# Mutating a helical minibinder against a Corallincola DUF484 protein

Target, a DUF484 family protein from Corallincola: MSEQSSEEVVLAELDDIRVSEYLAQHPDFFAQHPELLSELRLPHAERGTISLTERQLTVLRQQNQQLKEEITELMSMASRNEKIFRVYSQLYTDLLSCHQISEVQKLLQQHLAEQLGLPVVALRLFDYAGDRQLTLIRDDAEQVLTRRLGGGSCYFGRLGQQEQWLLFGEKTVESAALLLIGEPGEAHGILAIGSHDAHHFEPDMDSLLVDQLRALLSTLLPRLLTADE

Starting binder, 77 residues: MLEEIASLIGKITENVENEYELIGKVLERLLNSEYPEDDIKILEILIEIAKAPIKFLKSVIRFYKFVKRLKEEEEKS

The site lay on target helices spanning roughly L67 to L96 and L208 to R223. It combined nonpolar side chains such as M75, F85, L96 and L216 with polar ones such as E82, S89 and Q212. The binder faced it with two helices joined by a loop.

All structures and outcomes here were computed, so every binding effect is a prediction. Each design was built from and compared with the reference, the best design up to that point. Mutations always refer to binder residues.

## Design 1: N18E + R29F

N18E + R29F was predicted to weaken binding greatly. On helix 1, N18 had only grazed target S89, and R29 target L96. The new complex could not be modeled reliably, and such marginal contacts did not explain the loss.

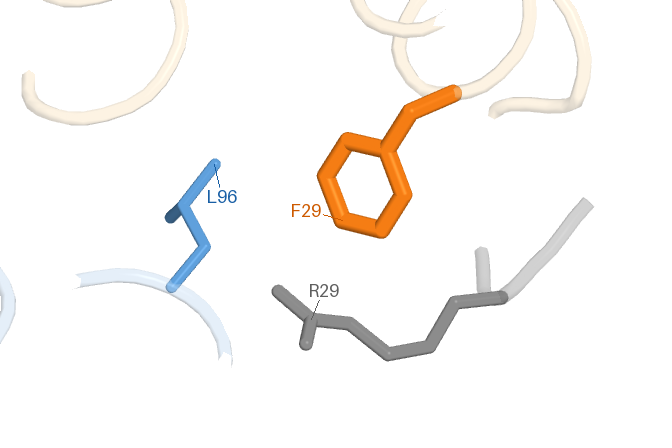
R29F near target L96, overlaid on the reference pose, with the old side chain gray, the new one orange and target residues blue. Here and below, any dashes link polar atoms that lie close in one sampled model; the text goes by what most predictions agree on, which may be fewer bonds.

## Design 2: I12K + E19S + K41Y

Predicted affinity was far lower with I12K + E19S + K41Y. I12 had rested against target E82, E19 had hydrogen-bonded to S89, and K41 had skimmed T219. No dependable pose emerged. Although lysine could in principle pair with E82, losing the compact isoleucine may have unsettled helix 1.

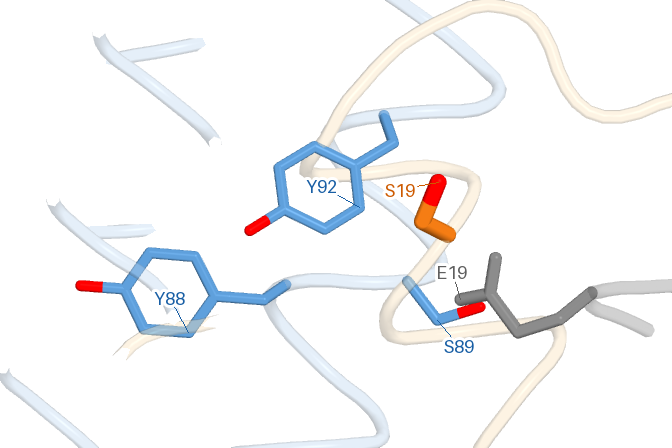
E19S overlaid on the reference pose beside target Y88, S89 and Y92.

## Design 3: K41R + L46M

K41R + L46M gave a large predicted loss. On helix 2, K41 had been peripheral, while L46 had leaned on target L96. Both mutations were conservative, yet the binder's placement became uncertain. Flexible methionine may have filled the leucine's space poorly, but the contacts offered no clear cause.

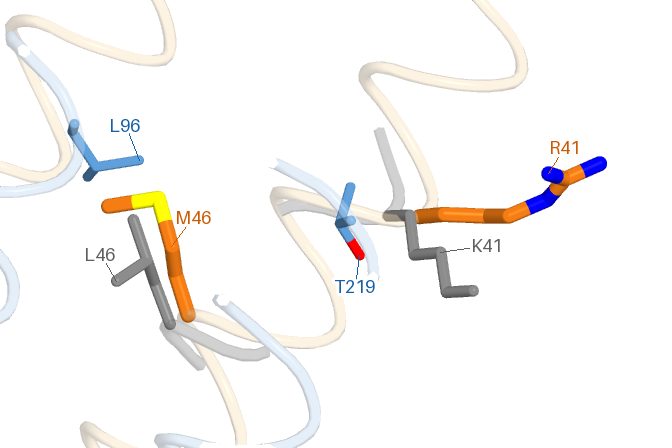
L46M and K41R overlaid on the reference pose with target L96 and T219.

## Design 4: K41N + I42T + P53W

The calculation strongly disfavored K41N + I42T + P53W. I42 had nestled among target L96, L216 and T219, and P53 had met F85. The model settled on no trustworthy arrangement. Threonine's hydroxyl may have suited the leucine-lined patch poorly, though the other mutations could also have contributed.

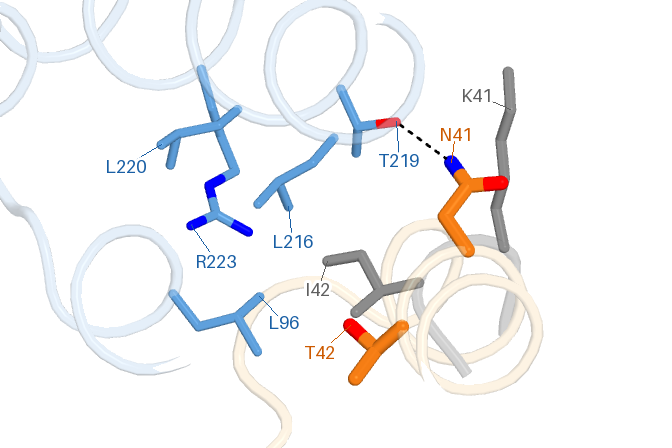
I42T and K41N with target L96, L216, T219, L220 and R223.

## Design 5: I49F + P53L + F56H

I49F + P53L + F56H was computed to be highly unfavorable. I49 had contacted target Y92 and Q212, P53 had touched F85, and F56 had spanned A78, N81, E82 and F85. With no reliable pose, one possible explanation was that smaller, more polar histidine could not replace the phenyl ring at 56.

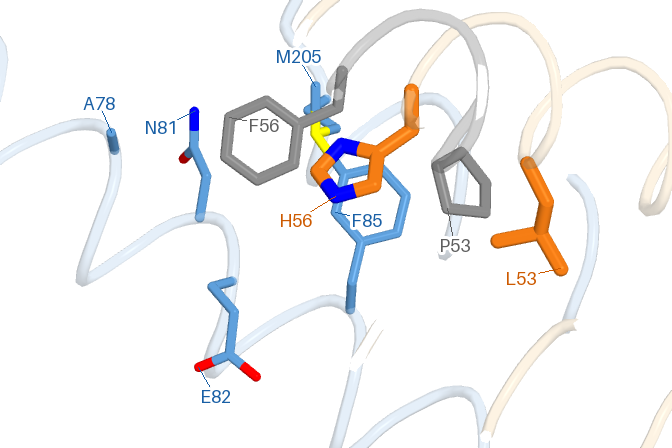
F56H and P53L overlaid on the reference pose with target A78, N81, E82, F85 and M205.

## Design 6: I42V + L46E + F63L

A large drop in predicted affinity followed I42V + L46E + F63L. V42 kept the isoleucine's partners, but E46 gave up target L96 and only brushed Y92. L63 lost target I71 and scarcely reached L74 and M75. New contacts, from binder I5 to target M75 and a hydrogen bond from binder R29 to the L96 backbone, evidently did not compensate. Thinner nonpolar coverage at 46 and 63 was the likely cost.

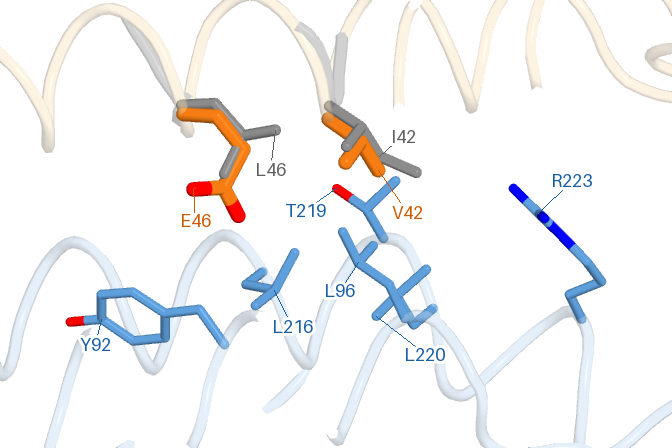
I42V and L46E with target Y92, L96, L216, T219, L220 and R223.

## Design 7: E48Y + F56W

E48Y + F56W was predicted to weaken binding sharply. E48 had made only glancing contact with target Q212, whereas F56 had sat snugly between A78 and F85. The resulting pose was uncertain. Tryptophan preserved aromatic character, but its larger ring may not have fitted there.

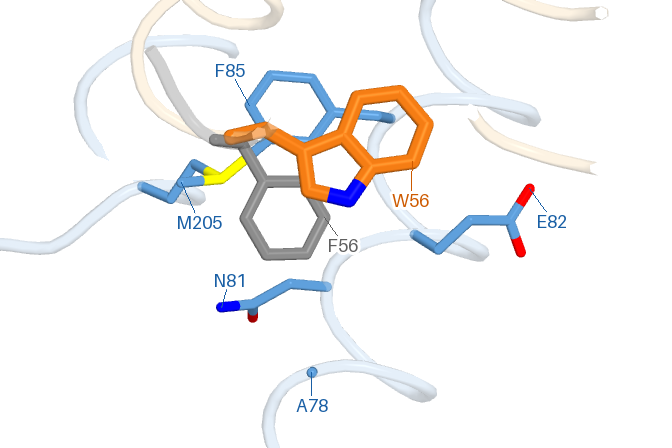
F56W overlaid on the reference pose with target A78, N81, E82, F85 and M205.

## Design 8: Y35Q + I45F

For Y35Q + I45F, the predicted loss was large. Loop residue Y35 had lain against target R223, and I45 against A215 and L216. No credible complex was obtained. Phenylalanine may have been too bulky for this close approach between helices, while glutamine removed a ring from beside the arginine.

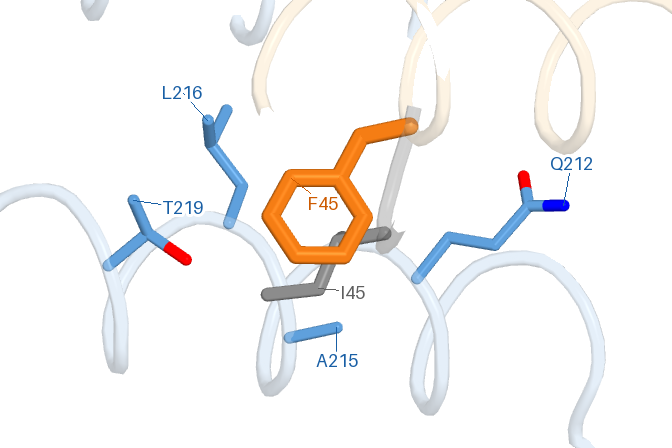
I45F with target Q212, A215, L216 and T219.

## Design 9: D39E + P53Q + F63L

D39E + P53Q + F63L was heavily disfavored by the calculation. D39 had just reached target R223, P53 had adjoined F85, and F63 had covered target I71, L74 and M75. The pose was unresolved. F63L had now appeared in two losses, suggesting, without isolating the effect, that this patch preferred the broader ring.

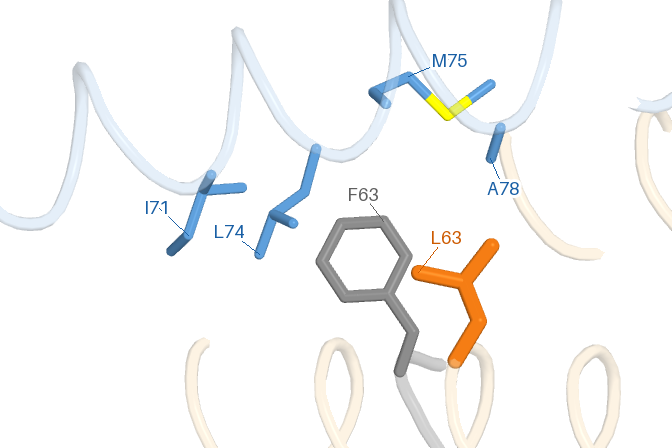
F63L overlaid on the reference pose with target I71, L74, M75 and A78.

## Design 10: E19D + F56V

Predicted affinity fell steeply with E19D + F56V. Both side chains became shorter, and the binder could not be placed with confidence. Aspartate may have fallen short of target S89, while valine probably left much of the surface from A78 to F85 uncovered.

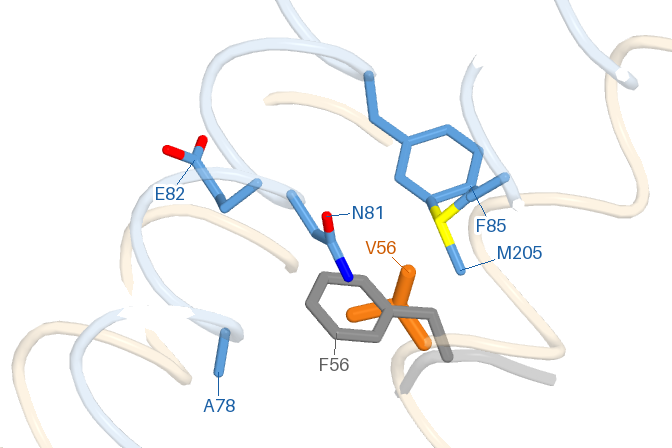
F56V overlaid on the reference pose with target A78, N81, E82, F85 and M205.

## Design 11: L22N + R29Q + I42H

L22N + R29Q + I42H was computed to be very unfavorable. L22 had lain across target Y92, T93 and L96, which R29 grazed and I42 also contacted. The model gave no dependable complex. Surrounding L96 with polar replacements plausibly undermined hydrophobic packing from both binder helices.

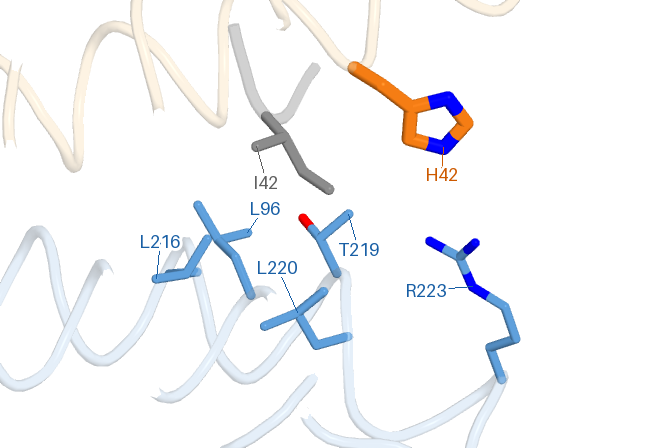
I42H overlaid on the reference pose with target L96, L216, T219, L220 and R223.

## Design 12: N15L + P53L

N15L + P53L was predicted to strengthen binding and became the reference. N15 had contacted target R86, and L15 kept that contact while adding F85. L53 met F85 as proline had. The gain came despite losing the E19 hydrogen bond to target S89, the I42 contact with L216 and the L46 contact with L96.

Leucines flanking F85 probably buried its ring better, and replacing proline may have steadied helix 2. Neither mutation was tested alone, and P53L had also been part of the loss in design 5.

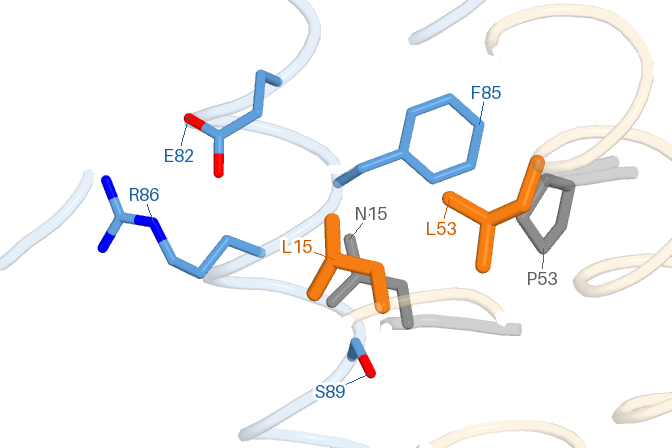
N15L and P53L with target E82, F85, R86 and S89.

## Design 13: E19K + I49G + V60S

Against the new reference, E19K + I49G + V60S produced a large predicted loss. K19 only skimmed target S89 and Y92. G49 lost Y92 and hardly reached Q212, and S60 lost valine's faint contact with A78. The pose shifted, separating binder L8 from target S79 and binder I45 from Q212. Glycine probably left a gap and loosened helix 2.

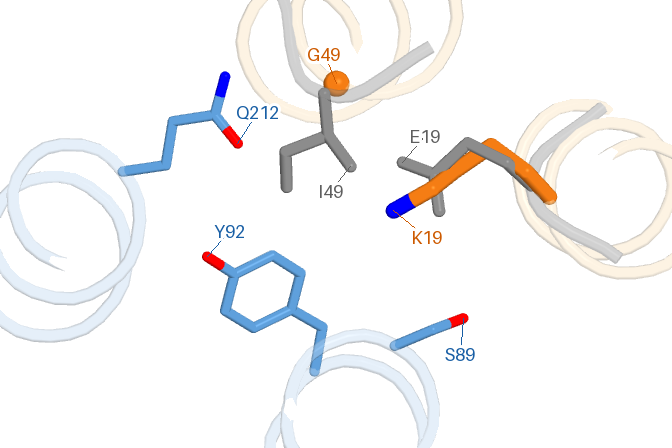
I49G and E19K with target S89, Y92 and Q212.

## Design 14: E17I + E19I + I49H

The calculation favored E17I + E19I + I49H, which became the reference. I49 had rested on target Y92 and Q212. H49 lay against F85 and Y92 and hydrogen-bonded to S89 and Q212, while binder I42 regained L216. Neither I17 nor I19 held a steady target contact.

Histidine offered both a ring for the aromatic neighbors and nitrogens for the polar ones, which phenylalanine in design 5 lacked. That made it the likeliest contributor, though indirect effects of the isoleucines remained possible.

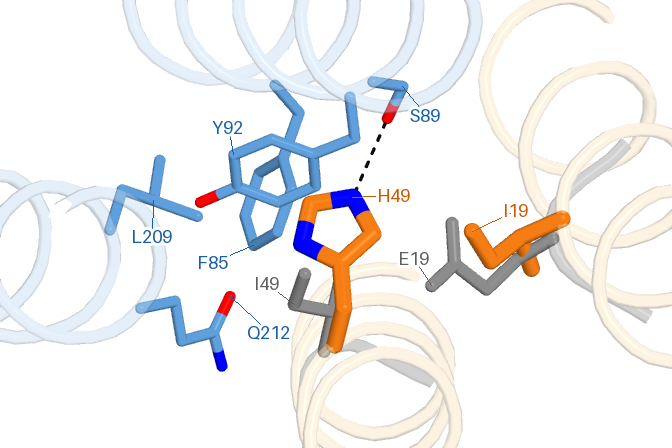
I49H and E19I with target F85, S89, Y92, L209 and Q212.

## Design 15: L8W + K11N + I45A

L8W + K11N + I45A left predicted affinity much lower. L8 had fitted among target M75, A78, S79 and E82, K11 had lain along E82, and I45 had met A215 and L216. No reliable pose was found. Crowding at 8, lost positive charge at 11 or a cavity at 45 could each have contributed.

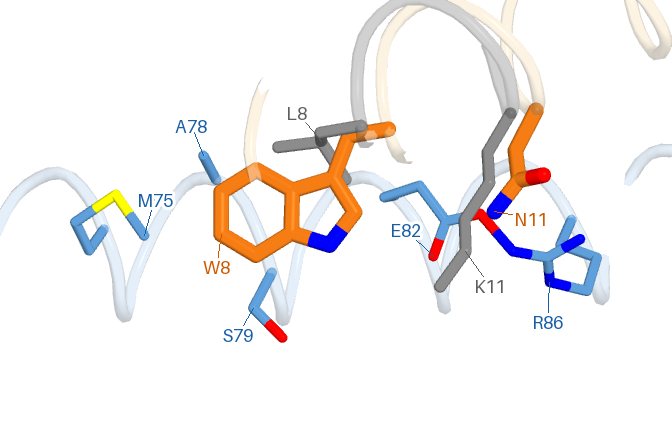
L8W and K11N with target M75, A78, S79, E82 and R86.

## Design 16: Y35S + I45V

Y35S + I45V was computed to be about neutral, so the reference stayed. S35 lost the contact with target R223. V45 kept A215 and exchanged L216 for Q212. The loop tyrosine therefore seemed dispensable here, and a slightly smaller branched residue was tolerated at 45.

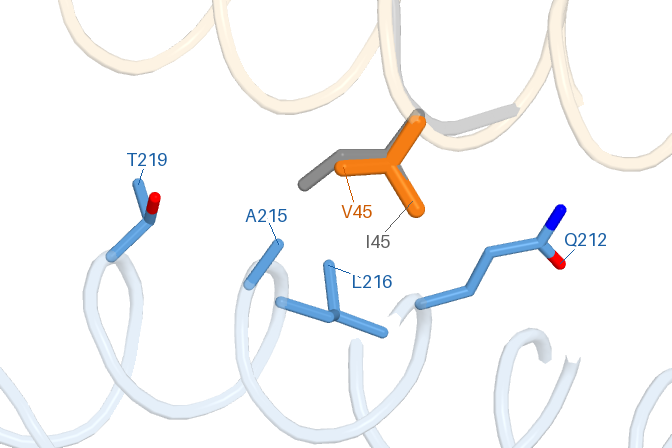
I45V with target Q212, A215, L216 and T219.

## The final design

Design 14 was best overall, carrying N15L + E17I + E19I + I49H + P53L. Its interface was modeled confidently, and its predicted affinity was higher than the starting binder's.

Final sequence: MLEEIASLIGKITELVINIYELIGKVLERLLNSEYPEDDIKILEILIEHAKALIKFLKSVIRFYKFVKRLKEEEEKS

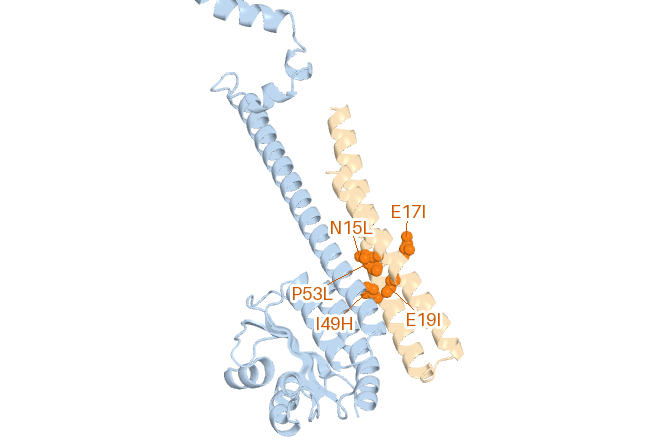
The final complex, with the target pale blue, the binder pale orange and side chains that differ from the start as orange spheres.

## What this target wants from a binder

The predictions favored nonpolar coverage of target F85, supplied by binder L15, A52, L53 and F56. Beside it, they favored a ring able to hydrogen-bond, with binder H49 linking target S89 and Q212.

At one end of the site, binder M1, L8, F63 and F66 covered the surface around target I71 and M75, with binder K11 and I12 against E82. At the other, binder L22, I42 and I45 supplied aliphatic side chains around target L96 and L216. Binder D38 formed a salt bridge with target R223, although its importance went untested. Position 35 tolerated serine, and position 19 needed no hydrogen bond.

The calculations argued against replacing F56, shrinking F63, putting polar residues at 22, 42 or 46, and using tryptophan at 8 or glycine at 49. At 45, they favored isoleucine or valine over alanine or phenylalanine. Because every design combined mutations, these position-level preferences remain inferences.